Side-chain chemistry of a minibinder against an OmpH-like outer membrane protein

The site on this bacterial OmpH-like outer membrane protein posed a problem of mixed chemistry. Its helices presented alanines, leucines and other nonpolar residues among glutamates, lysines and glutamines, so that a binder covering the first kind would inevitably meet the second. An 86-residue minibinder was mutated against this surface, each mutant being made from the running best and compared with it. All structures and binding outcomes described here were computed, and none was measured.

Target sequence: MQYVQKSFASALALAFLAMPAMAQNASKSAIGVVDREKVITSFGKAQKAADELKRVEDSVRKLLEESNKQYEEAKLAKKPQAELEGLQKKLQSRIDEEYKKAQTRAQSLETSLETDIDSAIKAEAESRKLETVFMKGAVLLGGTDITEGVVKRLAQVSTAPAATPASK

Starting binder sequence: QPSSSFSQLQKIFRQLSNFFNGYPYVGSDDIAEKLAAVAEEWAEVSASGEDESPFKRQKKRLMLLLELMQLMFQLRQEQDKRDKDD

Predicted starting complex, target first:
Amino acid sequence: MQYVQKSFASALALAFLAMPAMAQNASKSAIGVVDREKVITSFGKAQKAADELKRVEDSVRKLLEESNKQYEEAKLAKKPQAELEGLQKKLQSRIDEEYKKAQTRAQSLETSLETDIDSAIKAEAESRKLETVFMKGAVLLGGTDITEGVVKRLAQVSTAPAATPASK
Amino acid sequence: QPSSSFSQLQKIFRQLSNFFNGYPYVGSDDIAEKLAAVAEEWAEVSASGEDESPFKRQKKRLMLLLELMQLMFQLRQEQDKRDKDD
């Protein structure tokens, strides 16, 4: 009645003893460090993304300015109250749509930059046989600094500008 | 003296205020506190130093503009509720 399950207990004990050894053997001192702020500052695509966000900001500001002008002109023309309320609702809807587009675009650009940078870090770490890369600020001492290697990789794969027609 | 970034924020704020029929007088202290918070963040973005990524800086500016827009929509709705209840 006691131990028909004696083999179950022995298997559990062996499993517990094996785990620490595997963790110790997996840890090598092949550690890299990267300065992500320097990487993104040196990345030409990041500058192009900043320029696009500036254009998005300018578009939002232009919409606000045009909406204000249109509403002011309707008020000065003494349009009926129902017409003013309809115009205000329409303008608010347009502003809300532009707000959502701006948020989505900003997030999409950030995600694209982070993906490119993470891929370059991964490729550089693999070429140097590093197992782990930390942000430079998270490490007090040591590690292989791959920042310049990552910057060089990103310079080689920087996105060629899309062939956009020159419309003005 | 306010920076050029702060001056741009004031211009945007005036345009929003005019479009939404000005600030509601009720809650002017709340608006001043929220404006002070946005202005402080603009000053922080402007003074963060030359090493900050241009993308990160421009994203912060856009998010502050969007926050201002949301604040003004909320204030307009609060004014409409108050006027309807009165």

In the starting model, binder helix 1 lay against target residues including Arg61, Leu64, Asn68 and Gln92. Binder helix 3 ran from the target's Ala50 and Leu113, past Val60 and Tyr99, to Ile95.

The model suggested that mutating glutamine 8 to glutamate left affinity for the target about where it was. In helix 1, the glutamine had rested against target Arg61, and the glutamate formed a salt bridge with it. The attraction may have been offset by the cost of drawing both charges away from water. The starting design remained the running best.

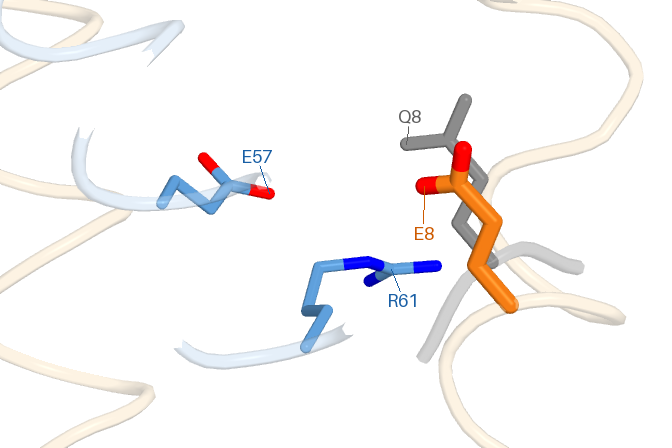
Glutamine 8 to glutamate, with the old side chain in gray, the new one in orange, and target Glu57 and Arg61 in blue. Dashes in these pictures mark polar contacts in a single prediction; some don't hold up in repeat predictions, and the text doesn't count them.

Predicted binding, given leucine 9 to phenylalanine and phenylalanine 55 to tyrosine, rose. Position 9, in helix 1, made no lasting target contact in either form. In helix 3, Phe55 had lain among target Ala49, Ala50, Leu53, Leu109, Glu110 and Leu113. Tyr55 gave up Leu109, reached Ile40 and Ala46, and hydrogen-bonded to Glu110, plausibly because a hydroxyl-bearing ring suits a nonpolar pocket edged by a carboxylate. Elsewhere, binder Phe73 gained target Asp96 and Tyr99, while binder Leu62 lost target Ala102. Neither mutation was tested alone, so the credit could not be divided, and both were carried forward.

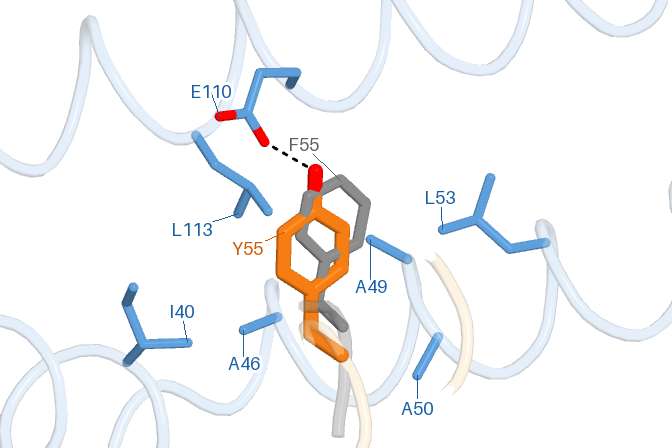
Phenylalanine 55 to tyrosine, among target Ile40, Ala46, Ala49, Ala50, Leu53, Glu110 and Leu113.

Computed binding after mutation of glutamine 58 to leucine was on par with that of the running best. This helix 3 glutamine had lain against target Leu53 and Lys54 and hydrogen-bonded to Glu57, whereas leucine touched Ala50 and Leu53. Nonpolar contact apparently made up for the lost bond, and the mutation was not kept.

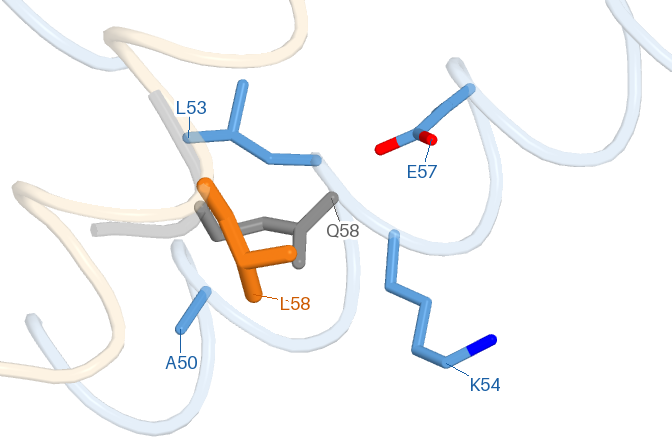
Glutamine 58 to leucine, beside target Ala50, Leu53, Lys54 and Glu57.

The model indicated that tyrosine 55 to aspartate left affinity far lower than before. Of the target pocket, aspartate reached only Ala50 and Leu113. The binder shifted, its Ser53 parting from target Glu37 and Thr41 and its Gln70 no longer resting on target Tyr99. A short acid probably left the pocket underfilled while bringing a negative charge toward target Glu110.

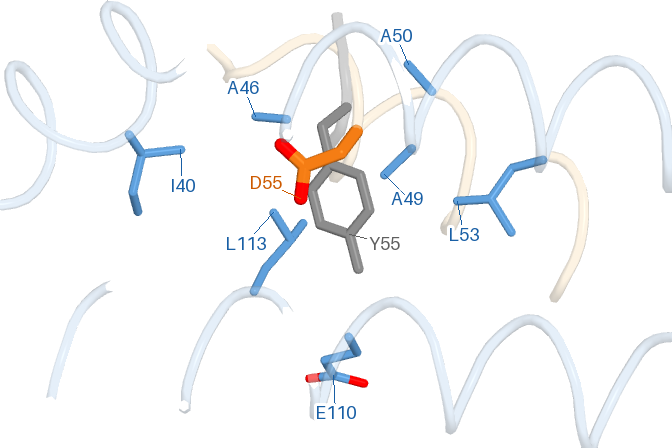
Tyrosine 55 to aspartate, with target residues including Ala50, Glu110 and Leu113.

With glutamine 8 to isoleucine and glutamine 70 to glutamate, modelled binding stayed level. Binder residue 8 only grazed target Arg61 in either form. In helix 3, Glu70 preserved both the packing and the hydrogen bond of the glutamine with target Tyr99, consistent with either side chain accepting a bond from a tyrosine hydroxyl. Neither mutation was retained.

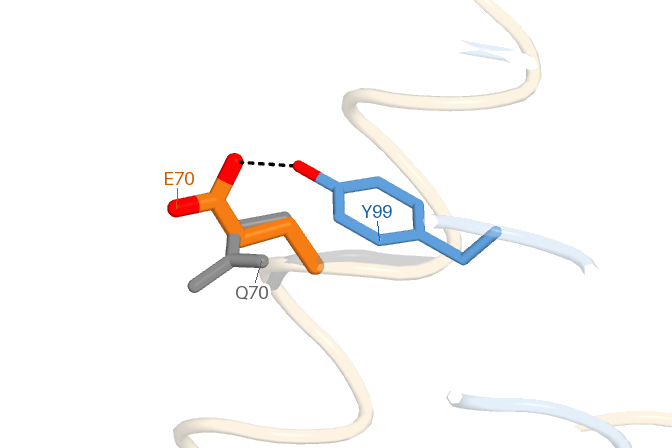
Glutamine 70 to glutamate, next to target Tyr99.

Predicted binding after glutamate 52 to aspartate and leucine 66 to glutamate was worse than that of the running best. Loop residue 52 lost a faint contact with target Glu37. In helix 3, Leu66 had covered target Tyr99, Ala102 and Gln103, whereas Glu66 hydrogen-bonded to Tyr99 and Gln103 but packed against Tyr99 alone. Binder Ser53 also lost its bond to target Glu37, and binder Tyr55 withdrew from target Ile40 and Ala50. Partly burying a charge may have cost more than the new bonds returned, although neither mutation was isolated.

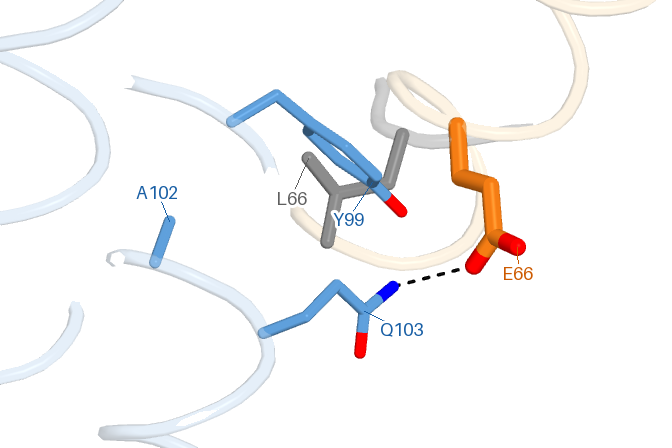
Leucine 66 to glutamate, facing target Tyr99, Ala102 and Gln103.

According to the model, leucine 62 to tryptophan left affinity lower than before. The helix 3 leucine had touched target Val56 and Glu57, and the indole added Val60, Ala102, Gln103 and Ala106. However, binder Leu66, Gln70 and Phe73 lost their packing against target Ala102, Tyr99 and Ile95, respectively. The bulky ring seemed to gain its contacts at the expense of the rest of the helix.

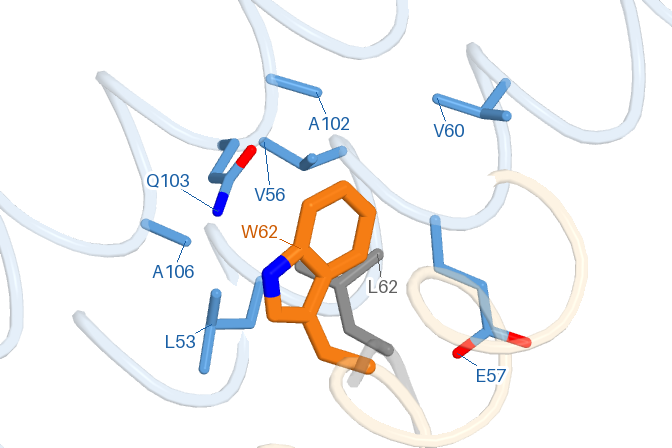
Leucine 62 to tryptophan, among target Leu53, Val56, Glu57, Val60, Ala102, Gln103 and Ala106.

Expected binding, given isoleucine 12 to valine and tyrosine 55 to asparagine, dropped. In helix 1, Ile12 had leaned on target Arg61, while valine only brushed Arg61 and Leu64. Asn55 retained just Ala46 and Ala50 of the target pocket, and binder Ser53 lost target Thr41. The result agreed with a need for a large ring at position 55, though the valine may have contributed.

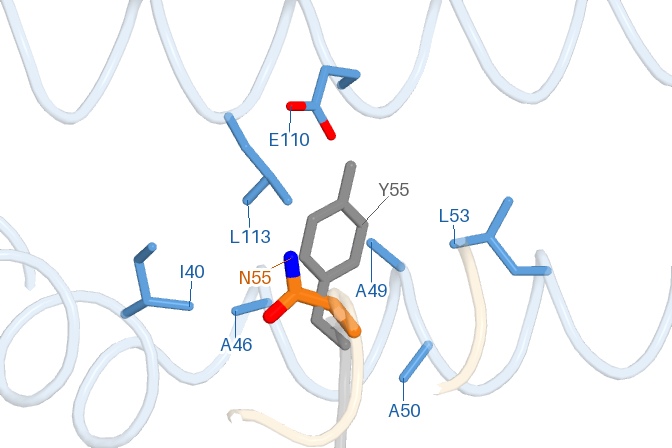
Tyrosine 55 to asparagine, with target residues including Ala46, Ala50 and Glu110.

Computed binding after phenylalanine 19 to methionine was better than that of the running best. The helix 1 ring had contacted target Leu91 and Ile95, with a backbone hydrogen bond to Gln88. Methionine left Leu91, settled against target Leu64, Ser67, Asn68 and Ile95, and had backbone hydrogen bonds to both Gln88 and Gln92. Binder Asn18 also gained a bond to target Lys75. The flexible thioether probably fitted between the target helices more easily than a rigid ring, and this mutant became the running best.

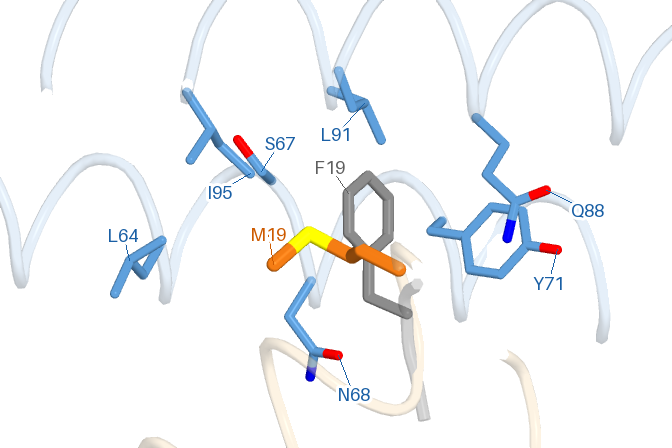
Phenylalanine 19 to methionine, among target Leu64, Ser67, Asn68, Tyr71, Gln88, Leu91 and Ile95.

The model suggested that glutamate 52 to proline with lysine 59 to methionine left affinity essentially unchanged. The light touch of loop residue 52 moved from target Glu37 to Thr41. In helix 3, residue 59 exchanged a salt bridge with target Glu110 for contact with Leu53 and Ala106. Binder Ile12 gained target Arg61, but binder Tyr55 lost target Ile40, Ala50 and its bond to Glu110. Gains and losses appeared to cancel, and the pair was set aside.

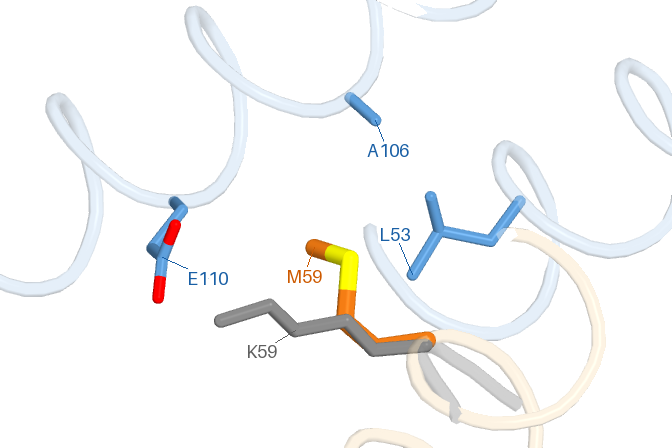
Lysine 59 to methionine, near target Leu53, Ala106 and Glu110.

Predicted binding, given glutamine 1 to methionine and glutamine 58 to arginine, held steady. The binder's terminal residue had no stable target contact before or after. Arg58 kept target Leu53 and Lys54, added Ala50, and replaced the hydrogen bond to Glu57 with a salt bridge. Binder Met19 and Asn21 also reached target Tyr71 and Gln88, respectively. The contacts did not explain the lack of gain, and the running best stood.

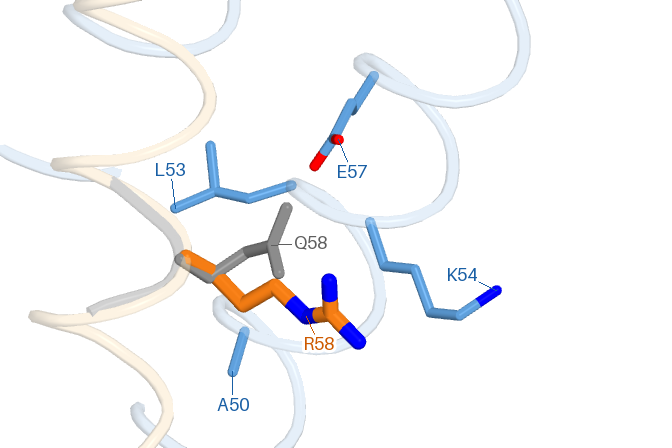
Glutamine 58 to arginine, beside target Ala50, Leu53, Lys54 and Glu57.

Modelled binding after leucine 16 to asparagine was far worse than that of the running best. This helix 1 leucine had only skimmed target Leu64, and asparagine made similarly slight contact with target Arg61. Although binder Met69 gained target Ile95, binder Asn18 lost its hydrogen bonds to target Asn68 and Glu72 and its contact with Tyr71. Leu16 may therefore have held helix 1 in position, a role poorly suited to a polar residue of low helical propensity.

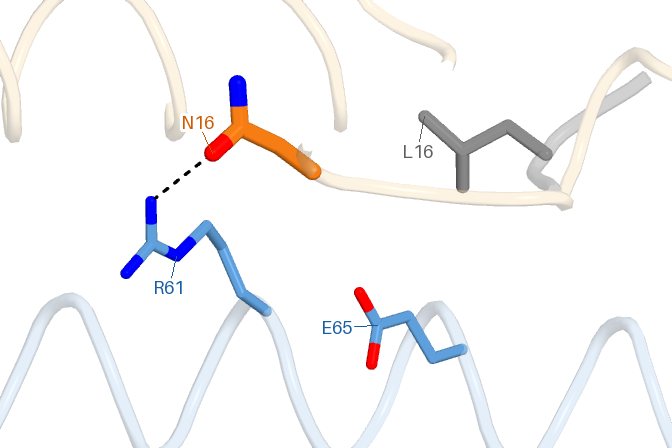
Leucine 16 to asparagine, with the old binder superimposed on the new pose, near target Arg61 and Glu65.

The model indicated that lysine 59 to methionine alone left affinity about where it was. Methionine again traded the salt bridge with target Glu110 for Leu53 and Ala106, while binder Tyr55 lost target Ala50 and its bond to Glu110. The ion pair thus seemed replaceable by nonpolar contact, but the mutation was not adopted.

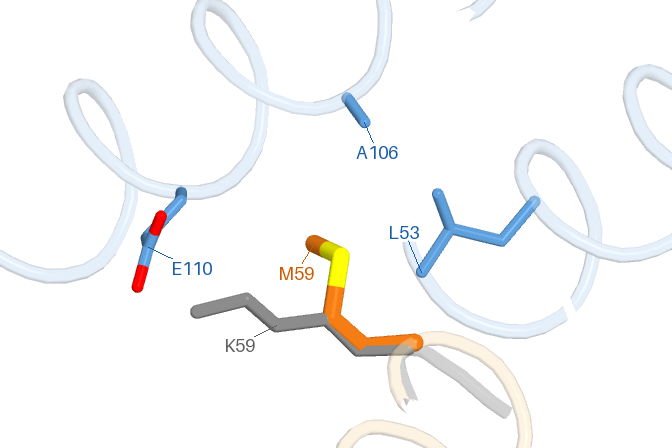
Lysine 59 to methionine, with target Leu53, Ala106 and Glu110.

Given glutamate 52 to proline alone, computed binding stayed level. A marginal contact with target Glu37 gave way to a backbone hydrogen bond with Thr41. Binder Gln8 and Ile12 settled against target Arg61, while binder Tyr55 lost target Ile40 and its bond to Glu110. The loop apparently tolerated a rigid residue without profiting from it, and the glutamate remained.

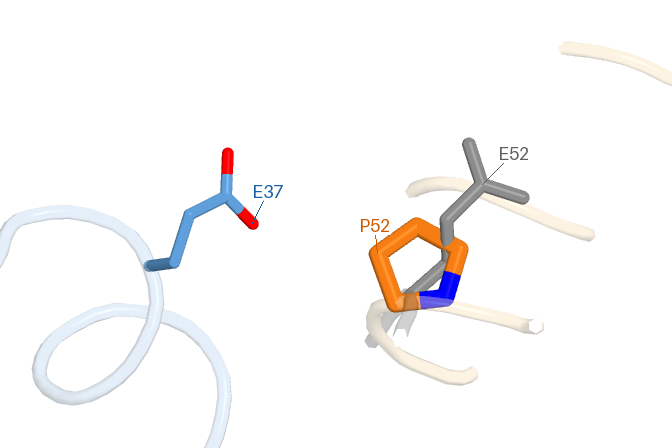
Glutamate 52 to proline, near target Glu37.

Predicted binding after glutamine 58 to arginine and methionine 63 to arginine was comparable to that of the running best. Arg58 paired with target Glu57 but lay close to Lys54, so repulsion may have offset attraction. Also in helix 3, residue 63 lost its slight contact with target Ala106. Binder Leu16 and Met19 gained target Leu64 and Tyr71, respectively, but the mutant was not carried forward.

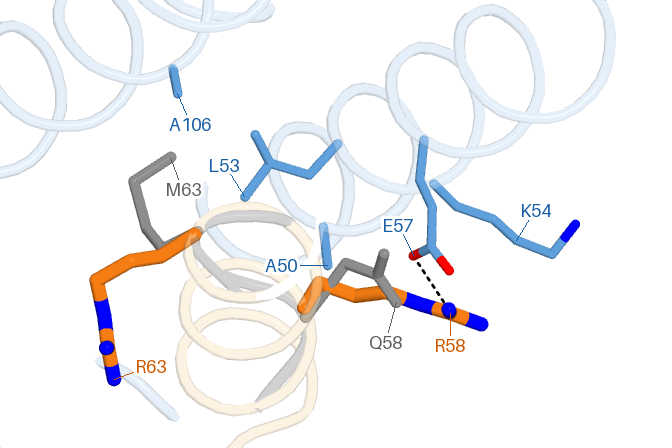
Glutamine 58 to arginine and methionine 63 to arginine, with target Ala50, Leu53, Lys54, Glu57 and Ala106.

In the model, methionine 63 to arginine with glutamine 79 to arginine left affinity much as before. Met63 had only grazed target Ala106, and neither Gln79 nor the new arginines engaged the target steadily, which probably explained the tolerance of these helix 3 positions. Binder Ile12 gained target Arg61, binder Gln15 and Leu16 took over from Met19 against target Leu64, and binder Tyr55 lost its bond to target Glu110. Neither mutation was kept.

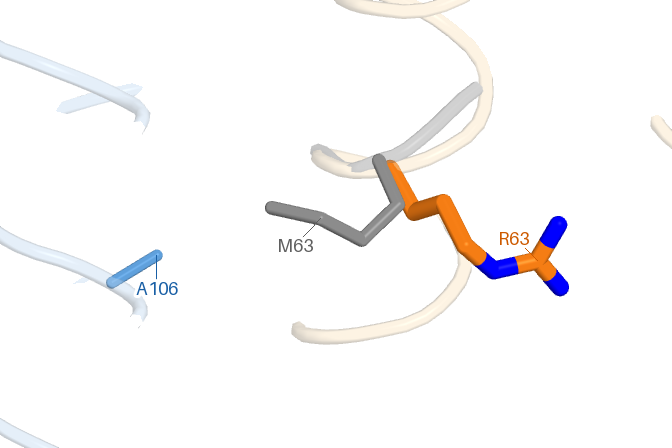
Methionine 63 to arginine, near target Ala106.

Expected binding, given glutamine 58 to arginine alone, remained level. Arginine lay along target Ala50, Leu53 and Lys54, near the lysine's like charge, and this time made no bond to Glu57. Binder Met19 gained target Tyr71 as binder Phe73 lost target Tyr99. The salt bridge seen earlier thus appeared dispensable, and glutamine was retained.

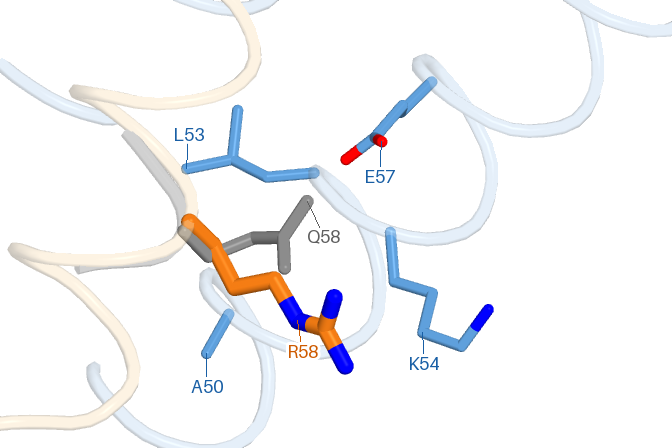
Glutamine 58 to arginine, facing target Ala50, Leu53, Lys54 and Glu57.

Modelled binding after lysine 11 to glutamate was on par with that of the running best. The helix 1 lysine had scarcely reached target Glu65, and glutamate made no persistent contact, while binder Leu16 closed onto target Leu64. The position was probably too peripheral for charge reversal to matter, and the mutation was not kept.

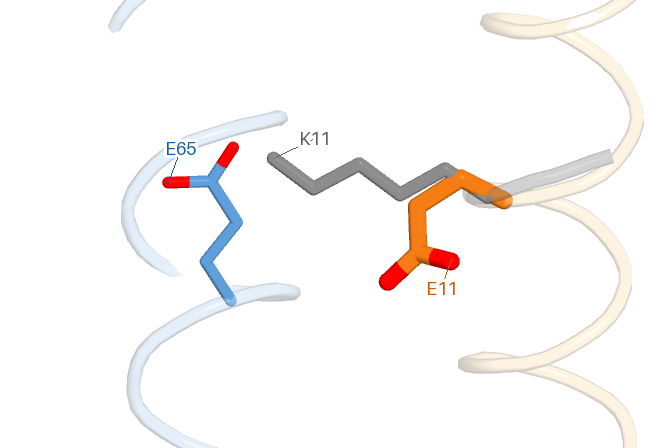
Lysine 11 to glutamate, near target Glu65.

The best design overall therefore carried leucine 9 to phenylalanine, phenylalanine 19 to methionine and phenylalanine 55 to tyrosine. Its predicted binding was far better than that of the starting design, and its interface was modelled with confidence.

Final binder sequence: QPSSSFSQFQKIFRQLSNMFNGYPYVGSDDIAEKLAAVAEEWAEVSASGEDESPYKRQKKRLMLLLELMQLMFQLRQEQDKRDKDD

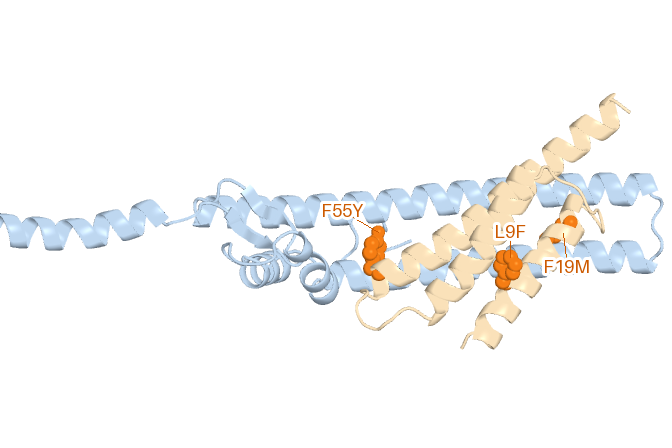
The whole final complex, with the target in pale blue, the binder in pale orange and the side chains that differ from the start as orange spheres.

Taken together, the predictions favored a well-fitted, largely nonpolar anchor on each contacting helix. At binder position 55 they favored an aromatic ring in the pocket formed by target Ile40, Ala46, Ala49, Ala50, Leu53 and Leu113. Tyrosine did best, although it arrived together with Phe9, and its bond to target Glu110 could be lost without evident penalty. At binder position 19 they preferred flexible methionine to phenylalanine between target Leu64 and Ile95. They also favored leucine at position 16, perhaps to keep binder Asn18 within reach of target Asn68 and Glu72.

Along helix 3, the predictions supported keeping the moderately sized leucines at positions 62 and 66, on a face continued by binder Leu65, Met69 and Phe73, which were never varied. They disfavored small polar or acidic residues at binder position 55, asparagine at 16, tryptophan at 62 and probably glutamate at 66. Binder positions 8, 11, 58, 59, 63 and 70 accepted changes of charge or polarity with little predicted effect, and no added salt bridge improved computed binding. Additional contacts were thus a poor guide by themselves, and the predictions appeared to favor side chains that fitted the target's nonpolar patches without displacing their neighbors.